The starting design was a 65-residue minibinder, a small helical protein set against the IDEAL domain-containing protein from Bacillaceae.

Target: MKDLWTFGKLSKNDLNDTPHGILKMQADFFEKRVGDTLFIKLNTKRLKNSDIEYGLATSFEIVAPMLDGYTYTLFTLYSQPEHDYPVAIDRNIKDDEEFEDLDPETFDFVAKSEEDFLKNLQEIFSSPSTNSVIRNLYSKSYVSEKY

Starting binder: RSEKEIAELRLERLIRKASRVLPILKEQANSEEGIREVLKSSDFDYFQELMVAIEKAYQELKALQ

A model of the two together, with the target as the first chain:
Amino acid sequence: MKDLWTFGKLSKNDLNDTPHGILKMQADFFEKRVGDTLFIKLNTKRLKNSDIEYGLATSFEIVAPMLDGYTYTLFTLYSQPEHDYPVAIDRNIKDDEEFEDLDPETFDFVAKSEEDFLKNLQEIFSSPSTNSVIRNLYSKSYVSEKY
Amino acid sequence: RSEKEIAELRLERLIRKASRVLPILKEQANSEEGIREVLKSSDFDYFQELMVAIEKAYQELKALQ
């Protein structure tokens, strides 16, 4: 019986233009900068009973192991299971479950292409609030390491 | 949904986010020391970013009138 699958190679290099591949690459860059003090966790779950066409939610989380595994969600990516794009990003610094019922057109960022997605990520990653959180978690982790 | 209706919902959503951050800042800013800490906080930075986003969303909505 011949192998009838034709989807090709599924290596990291073949997936680096997808939203999730890009997020993984950015997580790797982050971890190179901060060493073992902080890391990025990507966590994908299915949104059940949602009217939102975007049925997958991927959280981009900064984790501080020295702070008892404290986890800060920088943003959540909403994606369609069968498509790379479009995607929508919600910056939810607080627990805000009420926004789960809105469609992606009303989210903070919408990206219809890789170019749009990179622009959105650049804005989020370079924001003062993002930088403040990273510096605070890093400094608190250093103090906790000594104690 | 119309482009105008989507822009209205986006503006409302951003305002709701700002409304949730503001009480946090207000609680912390109840003393001179609290005000100094608020001005350095990530919550204050985010609130400022939300205010910019709200103005941008309002201008986009106004352009659709």

Everything below, structures and outcomes alike, came from a structure prediction model, and no experiment has checked any of it.

In the starting pose, the binder's first helix ran a largely basic face along the target. Binder Arg13 and Lys17 both formed salt bridges with target Asp90 and Asp108, Arg20 paired with Asp96, and Arg10 hydrogen-bonded to the backbone of Phe107 and Asp108. Ile6, Leu9 and Ile24 rested on Glu105, Thr106 and Lys94. The binder's third helix supplied the other half: Tyr46 and Glu49 engaged target Arg91, while Asp45 and Glu49 met the Pro128-Ser129 stretch.

Each step applied its swaps to the best design so far, which I'll call the baseline. Swaps were kept only if the baseline changed.

## Step 1: p.Arg13Tyr

The predicted binding call for p.Arg13Tyr against the target was a large loss. In the baseline, binder Arg13 made salt bridges with target Asp90 and Asp108 and lay against Phe107. The model could not place the Tyr13 variant with any confidence. A likely reason is charge: tyrosine could still offer a ring to Phe107, but nothing positive to the two aspartates. The baseline kept Arg13.

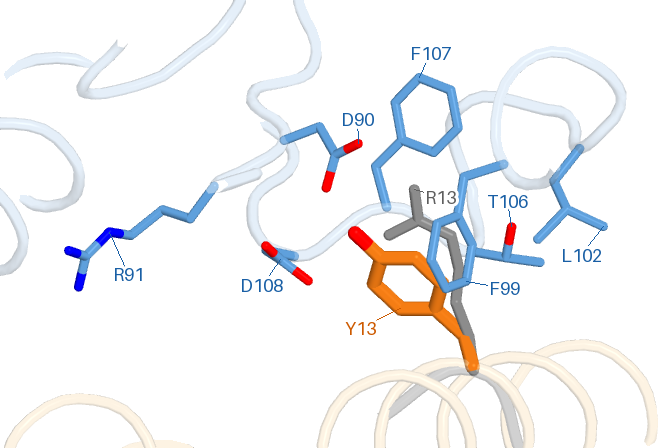
Close-up of p.Arg13Tyr laid onto the earlier pose, with the old side chain gray, the new one orange and target residues including Asp90, Phe107 and Asp108 blue. The close-ups each come from a single predicted structure, whose polar contacts are dashed; the description keeps to bonds found in a majority of the models.

## Step 2: p.Ile6Asn, p.Arg10Asn, p.Arg20Met and p.Glu49Gln

log: mut=p.Ile6Asn+p.Arg10Asn+p.Arg20Met+p.Glu49Gln vs ref=the baseline -> predicted far worse. Before the swaps, binder Ile6 sat on target Glu105, Arg10 held the backbone at Phe107 and Asp108, Arg20 paired with Asp96, and Glu49 bridged to Arg91 and hydrogen-bonded at Ser129. Afterwards no trustworthy placement came back. The set removed three charged side chains at once, which probably hurt, but the blame can't be divided among the four. The baseline stood.

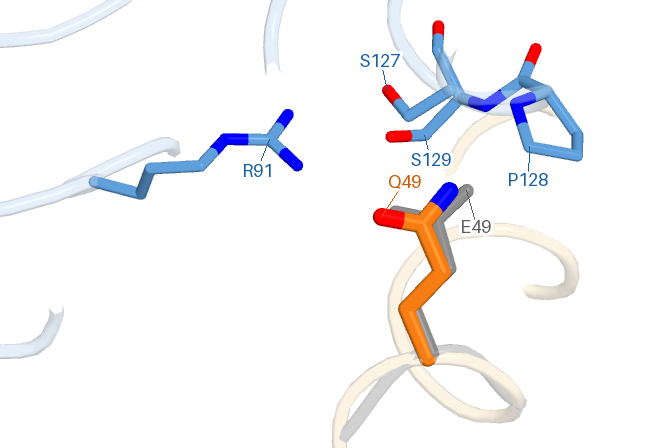
Close-up of p.Glu49Gln, one of the four swaps, laid onto the earlier pose near target Arg91, Ser127, Pro128 and Ser129.

## Step 3: p.Glu49Val

Once the p.Glu49Val variant was considered, binding of the binder to the target was expected to decrease relative to the baseline. Glu49, on the third helix, had bridged to target Arg91, touched Pro128 and hydrogen-bonded to Ser129. Val49 held no lasting contact, and the whole binder settled in a different pose. Valine is uncharged and cannot hydrogen-bond through its side chain, so it presumably could not replace what Glu49 gave Arg91 and Ser129. Glu49 stayed.

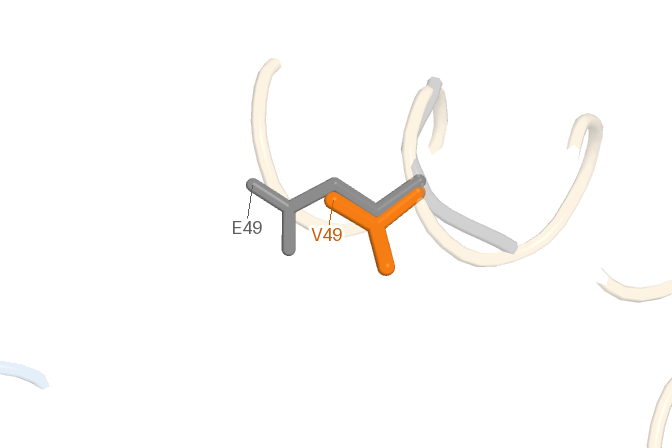
Close-up of p.Glu49Val, with the old binder laid onto the new pose and no target residue close enough to be drawn.

## Step 4: p.Arg20Asn

The predicted binding call for p.Arg20Asn against the target was a loss. Binder Arg20, further along the first helix, had both lain against target Asp96 and formed a salt bridge with it. With Asn20, the model returned no pose worth trusting. Asparagine is polar but shorter and neutral, so the simplest inference is that the acidic loop around Asp96 lost its positive partner. The baseline was unchanged.

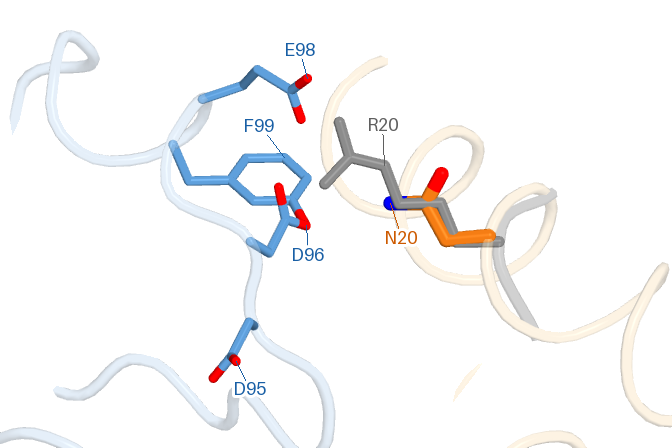
Close-up of p.Arg20Asn laid onto the earlier pose, with target Asp95, Asp96, Glu98 and Phe99.

## Step 5: p.Arg13Tyr, p.Arg16Ile, p.Lys17Leu and p.Tyr46Phe

log: mut=p.Arg13Tyr+p.Arg16Ile+p.Lys17Leu+p.Tyr46Phe vs ref=the baseline -> predicted far worse. Binder Arg13 and Lys17 both served target Asp90 and Asp108, and Lys17 also hydrogen-bonded to the backbone of Arg91. Arg16 had no steady contact to lose. Tyr46 lay on Arg91 and Ile93. Again the pose was unreliable. p.Arg13Tyr had already been predicted to do this much damage alone, so the step said little about the other three. None was carried forward.

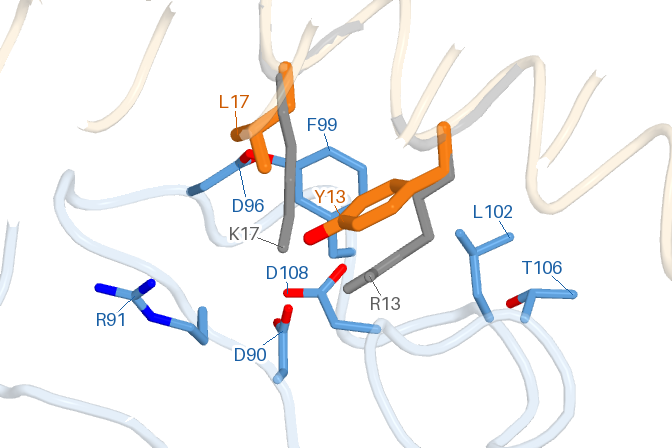
Close-up of p.Arg13Tyr and p.Lys17Leu laid onto the earlier pose, with target residues including Asp90, Arg91, Asp96 and Asp108.

## Step 6: p.Tyr46Thr

Once the p.Tyr46Thr variant was considered, binding of the binder to the target was expected to decrease greatly relative to the baseline. Binder Tyr46 had rested its ring on target Arg91 and Ile93 and hydrogen-bonded to the Arg91 backbone. Thr46 left the model without a dependable complex. Threonine keeps a hydroxyl but has no ring, so the lost aromatic surface is the likelier cause. Tyr46 remained.

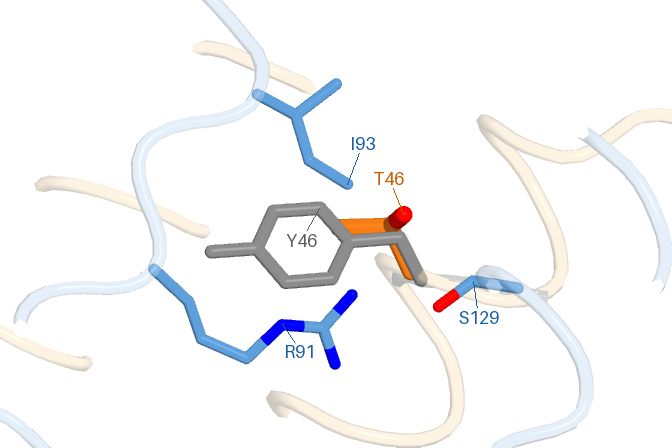
Close-up of p.Tyr46Thr laid onto the earlier pose, with target Arg91, Ile93 and Ser129.

## Step 7: p.Ile6Ala, p.Arg10Lys, p.Asp45Gly and p.Tyr46Phe

The predicted binding call for p.Ile6Ala, p.Arg10Lys, p.Asp45Gly and p.Tyr46Phe together was a large loss. These binder positions had covered target Glu105 (Ile6), the Phe107-Asp108 backbone (Arg10), Pro128, Ser129 and Ser132 (Asp45), and Arg91 with Ile93 (Tyr46). The new complex could not be modelled with confidence. Two of the swaps, to alanine and glycine, cut side chains back sharply, which may have thinned the interface, but no single swap was isolated. The baseline held.

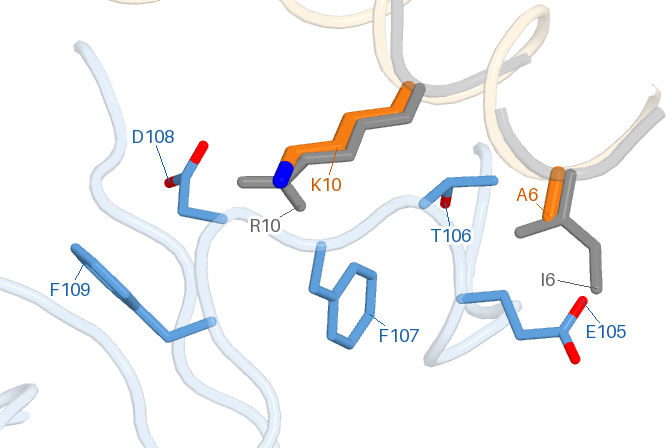
Close-up of p.Arg10Lys and p.Ile6Ala, with target Glu105, Thr106, Phe107, Asp108 and Phe109.

## Step 8: p.Ile24Val

log: mut=p.Ile24Val vs ref=the baseline -> predicted equivalent. Ile24, near the end of the first helix, had rested on target Lys94, and Val24 only grazed it. Binder Arg10 also shifted, hydrogen-bonding to the backbone of Glu105 instead of Phe107 and Asp108. Valine is just slightly smaller than isoleucine and equally greasy, which fits a flat result. With no predicted improvement, Ile24 was retained.

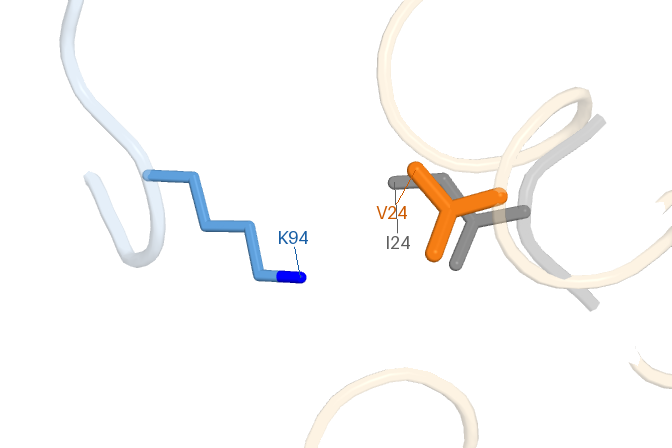
Close-up of p.Ile24Val beside target Lys94.

## Step 9: p.Asp45Leu

Once the p.Asp45Leu variant was considered, binding of the binder to the target was expected to increase greatly relative to the baseline. Asp45 had touched target Pro128 and Ser129 and hydrogen-bonded to Ser132. Leu45 kept the first two and gave up the hydrogen bond. Elsewhere, Asp43 lost its salt bridge with Lys94, Arg10 its contact with Asp108, and Glu49 its contact with Pro128. The contact changes alone would not have suggested a gain this large; leucine's greasier surface against Pro128 is a plausible part of it. Leu45 joined the baseline.

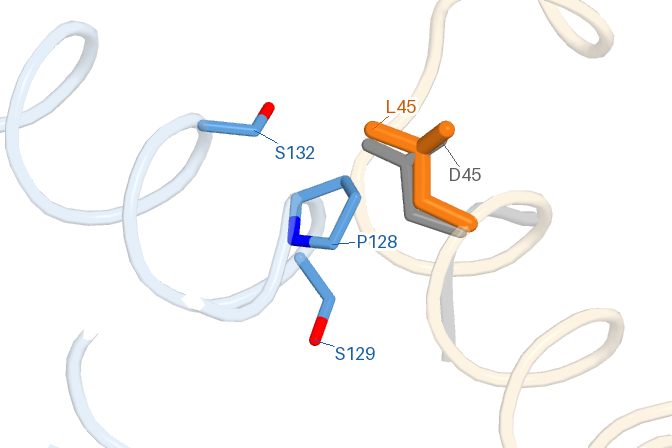
Close-up of p.Asp45Leu, with target Pro128, Ser129 and Ser132.

## Step 10: p.Arg1Leu, p.Leu9Gln, p.Arg20Trp and p.Leu45Ile

The predicted binding call for p.Arg1Leu, p.Leu9Gln, p.Arg20Trp and p.Leu45Ile together was a large loss. In the updated baseline, binder Arg1 bridged to target Asp103 and Glu105, Arg20 to Glu97, Leu9 sat on Thr106, and Leu45 on Pro128 and Ser129. The variant gave no pose to rely on. Two positive charges facing acidic residues disappeared, a reasonable suspect, though the swaps were never separated. The baseline kept all four original residues.

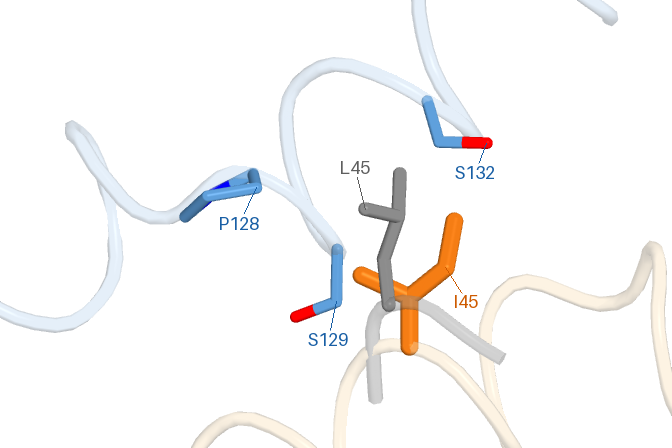
Close-up of p.Leu45Ile, with target Pro128, Ser129 and Ser132.

## Step 11: p.Leu9Lys, p.Glu32Gly, p.Gly34Thr and p.Ser42Pro

log: mut=p.Leu9Lys+p.Glu32Gly+p.Gly34Thr+p.Ser42Pro vs ref=the baseline -> predicted better. Lys9 stayed against target Thr106, as Leu9 had. Positions 32 and 34, in a binder loop, had no steady target contact before or after. The visible change was on the third helix: Ser42 had only skimmed the target, whereas Pro42 sat firmly on Ser132 and Val133. Proline's larger nonpolar surface may have helped there, but the gain belongs to the set. All four swaps entered the baseline.

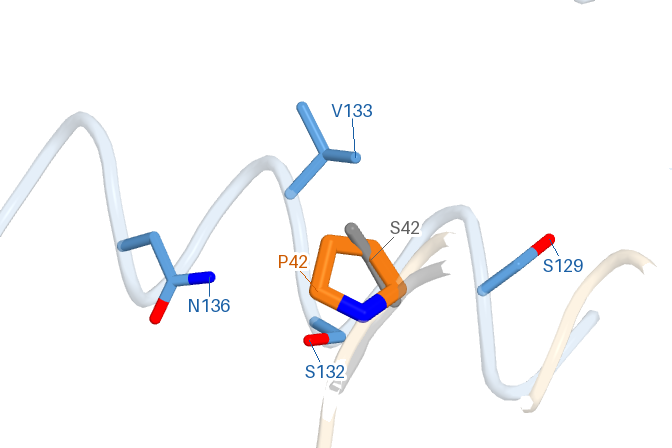
Close-up of p.Ser42Pro, with target Ser129, Ser132, Val133 and Asn136.

## Step 12: p.Lys17Arg

Once the p.Lys17Arg variant was considered, binding of the binder to the target was expected to decrease greatly relative to the baseline. Lys17 had bridged to target Asp90 and Asp108 and hydrogen-bonded to the Arg91 backbone. Arg17 kept Asp90 and that backbone bond, but traded Asp108 for Glu97, while binder Leu14 moved onto Asp108. The charge was the same, so the bulkier arginine perhaps fitted less well. Even so, the contacts don't fully explain so large a drop. Lys17 stayed.

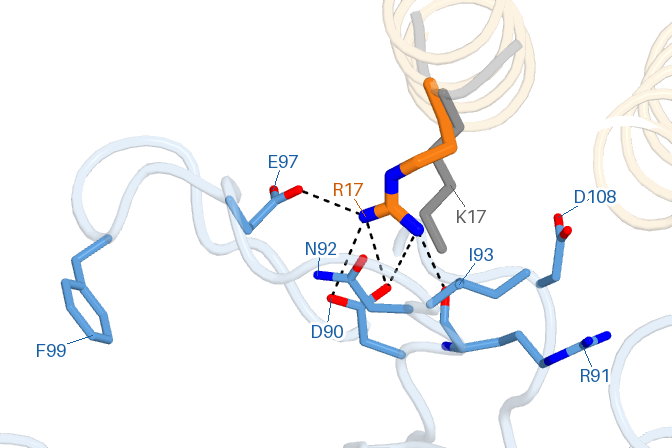
Close-up of p.Lys17Arg, with target residues including Asp90, Arg91, Glu97 and Asp108.

## Step 13: p.Lys17Ser, p.Val21Ile, p.Ile24Tyr and p.Glu49Phe

The predicted binding call for p.Lys17Ser, p.Val21Ile, p.Ile24Tyr and p.Glu49Phe together was a large loss. The binder moved to another part of the target. Ser17 hydrogen-bonded to Asp36, Ile21 and Tyr24 gathered at Tyr147, and Phe49 lay on Glu31, Asp36 and Phe39. The salt bridges of Lys17 and Glu49 at the original site were gone, and losing both charges may have loosened the binder's hold there. Which swap mattered most was not resolved. The baseline was untouched.

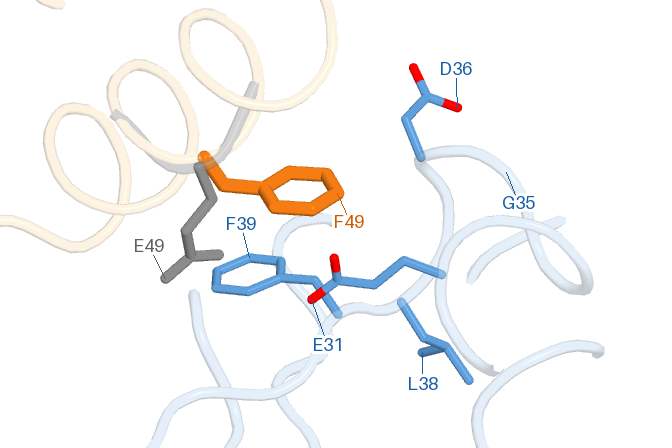
Close-up of p.Glu49Phe, with the old binder laid onto the new pose near target Glu31, Gly35, Asp36, Leu38 and Phe39.

## Step 14: p.Arg10Tyr, p.Arg13Glu, p.Leu45Val and p.Tyr46Phe

log: mut=p.Arg10Tyr+p.Arg13Glu+p.Leu45Val+p.Tyr46Phe vs ref=the baseline -> predicted far worse. By now binder Arg10 hydrogen-bonded to the backbone of target Glu105 and Phe107, Arg13 bridged to Asp90 and lay on Phe99 and Phe107, Leu45 covered Pro128 and Ser129, and Tyr46 covered Arg91. The model settled on no reliable arrangement. Glu13 would have put a negative charge near Asp90, where repulsion is expected, but the other swaps may have contributed. None was kept.

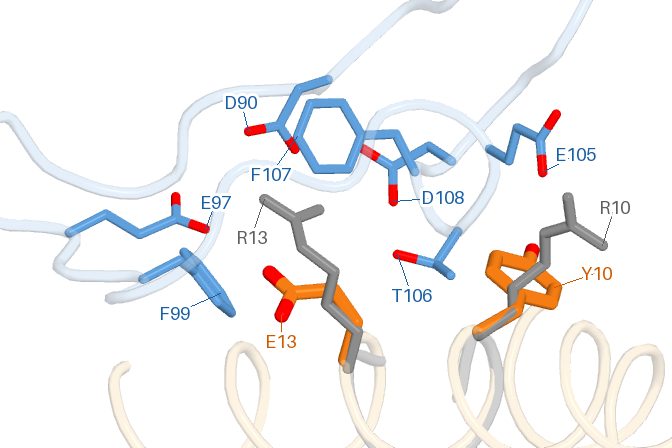
Close-up of p.Arg13Glu and p.Arg10Tyr laid onto the earlier pose, with target residues including Asp90, Phe99, Glu105 and Phe107.

## Step 15: p.Tyr46Phe

Once the p.Tyr46Phe variant was considered, binding of the binder to the target was expected to stay level with the baseline. Phe46 rested on target Arg91 just as Tyr46 had, and binder Arg13 picked up a salt bridge with Asp108. The two side chains differ only by a hydroxyl, so the ring seems to have been the part that counted in this background. The baseline kept tyrosine.

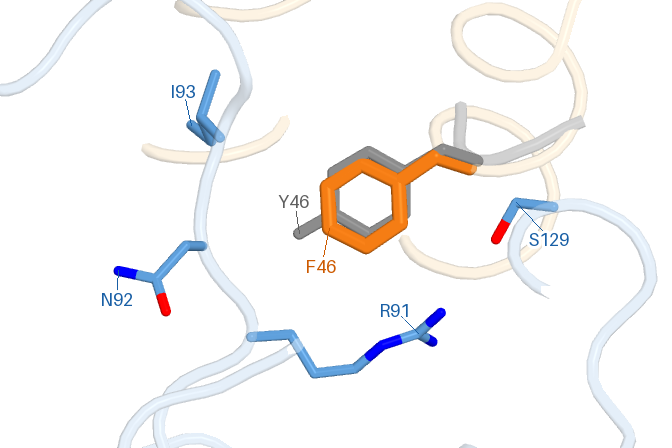
Close-up of p.Tyr46Phe, with target Arg91, Asn92, Ile93 and Ser129.

## Step 16: p.Glu49Leu

The predicted binding call for p.Glu49Leu against the target was a large loss. Glu49 had bridged to target Arg91 and hydrogen-bonded to Ser129, both its side chain and its backbone. Leu49 ended up in a different pose, with only a passing touch on Phe109. Leucine is about as large as glutamate but uncharged, which points to the missing negative charge rather than missing size. Glu49 remained.

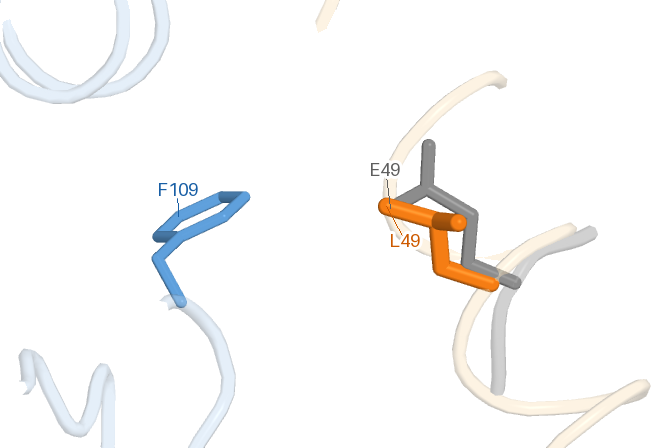
Close-up of p.Glu49Leu, with the old binder laid onto the new pose near target Phe109.

## Step 17: p.Lys9Tyr, p.Arg10Gln, p.Arg13Leu and p.Lys17Gln

log: mut=p.Lys9Tyr+p.Arg10Gln+p.Arg13Leu+p.Lys17Gln vs ref=the baseline -> predicted far worse. These four first-helix residues had met target Thr106 (Lys9 and Arg10), the backbone of Glu105 and Phe107 (Arg10), Asp90 with Phe99 and Phe107 (Arg13), and Asp90 with Asp108 (Lys17). No credible pose emerged. Every swap removed a positive charge facing an acidic stretch, the likeliest common cause, though their shares can't be told apart. The baseline did not move.

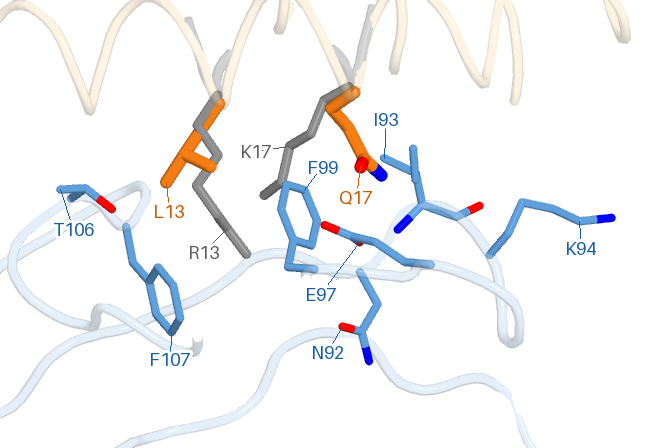
Close-up of p.Arg13Leu and p.Lys17Gln laid onto the earlier pose, with target residues including Lys94, Glu97, Phe99 and Phe107.

## Where it ended up

The best design was the baseline set at step 11: the starting binder plus p.Leu9Lys, p.Glu32Gly, p.Gly34Thr, p.Ser42Pro and p.Asp45Leu. It was predicted to bind far better than the start, in a confidently modelled pose.

Final binder: RSEKEIAEKRLERLIRKASRVLPILKEQANSGETIREVLKSPDFLYFQELMVAIEKAYQELKALQ

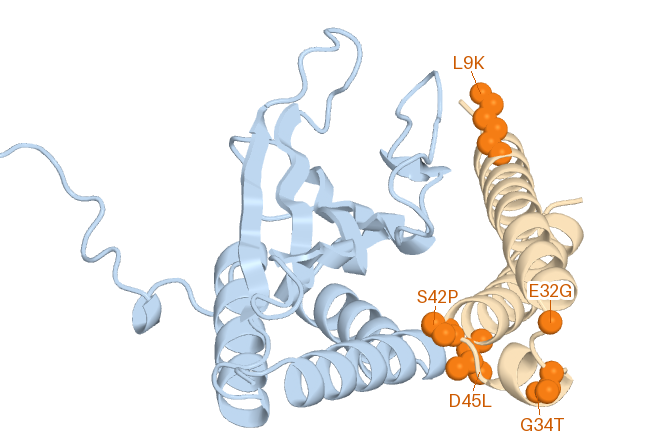
The whole final complex, with the target pale blue, the binder pale orange and the side chains that differ from the start shown as orange spheres.

## What this target wanted from a binder

The predictions favored a basic first helix against the target's acidic patch. Arg13 and Lys17 were its core, serving Asp90 and Asp108. Tyrosine at 13 failed alone, and so did arginine at 17, so position 17 seemed to want lysine specifically, not just any positive charge. Arg20 also looked worth keeping beside the acidic 96-97 loop, since asparagine there was predicted worse. Arg10 probably belonged with them, but it was only ever changed in company.

On the third helix, Glu49 was the negative counterpart, facing target Arg91 and Ser129. Valine and leucine each failed there alone, and both shifted the pose. Position 46 favored an aromatic ring over Arg91: threonine failed, while phenylalanine matched tyrosine when tested alone in the later baseline.

Beside Pro128 and Ser129, position 45 favored leucine over aspartate, the clearest single gain. Isoleucine and valine were tried there only within failing groups, so they remain open. Pro42 against Ser132 and Val133 looked promising, but its benefit was never separated from that of Lys9, Gly32 and Thr34. Position 24 tolerated either isoleucine or valine.

What the predictions advised against was stripping charge from positions 13, 17, 20 or 49, or trading the ring at 46 for a small side chain. Greasy swaps were favored only where the target surface was itself largely uncharged, as around Pro128.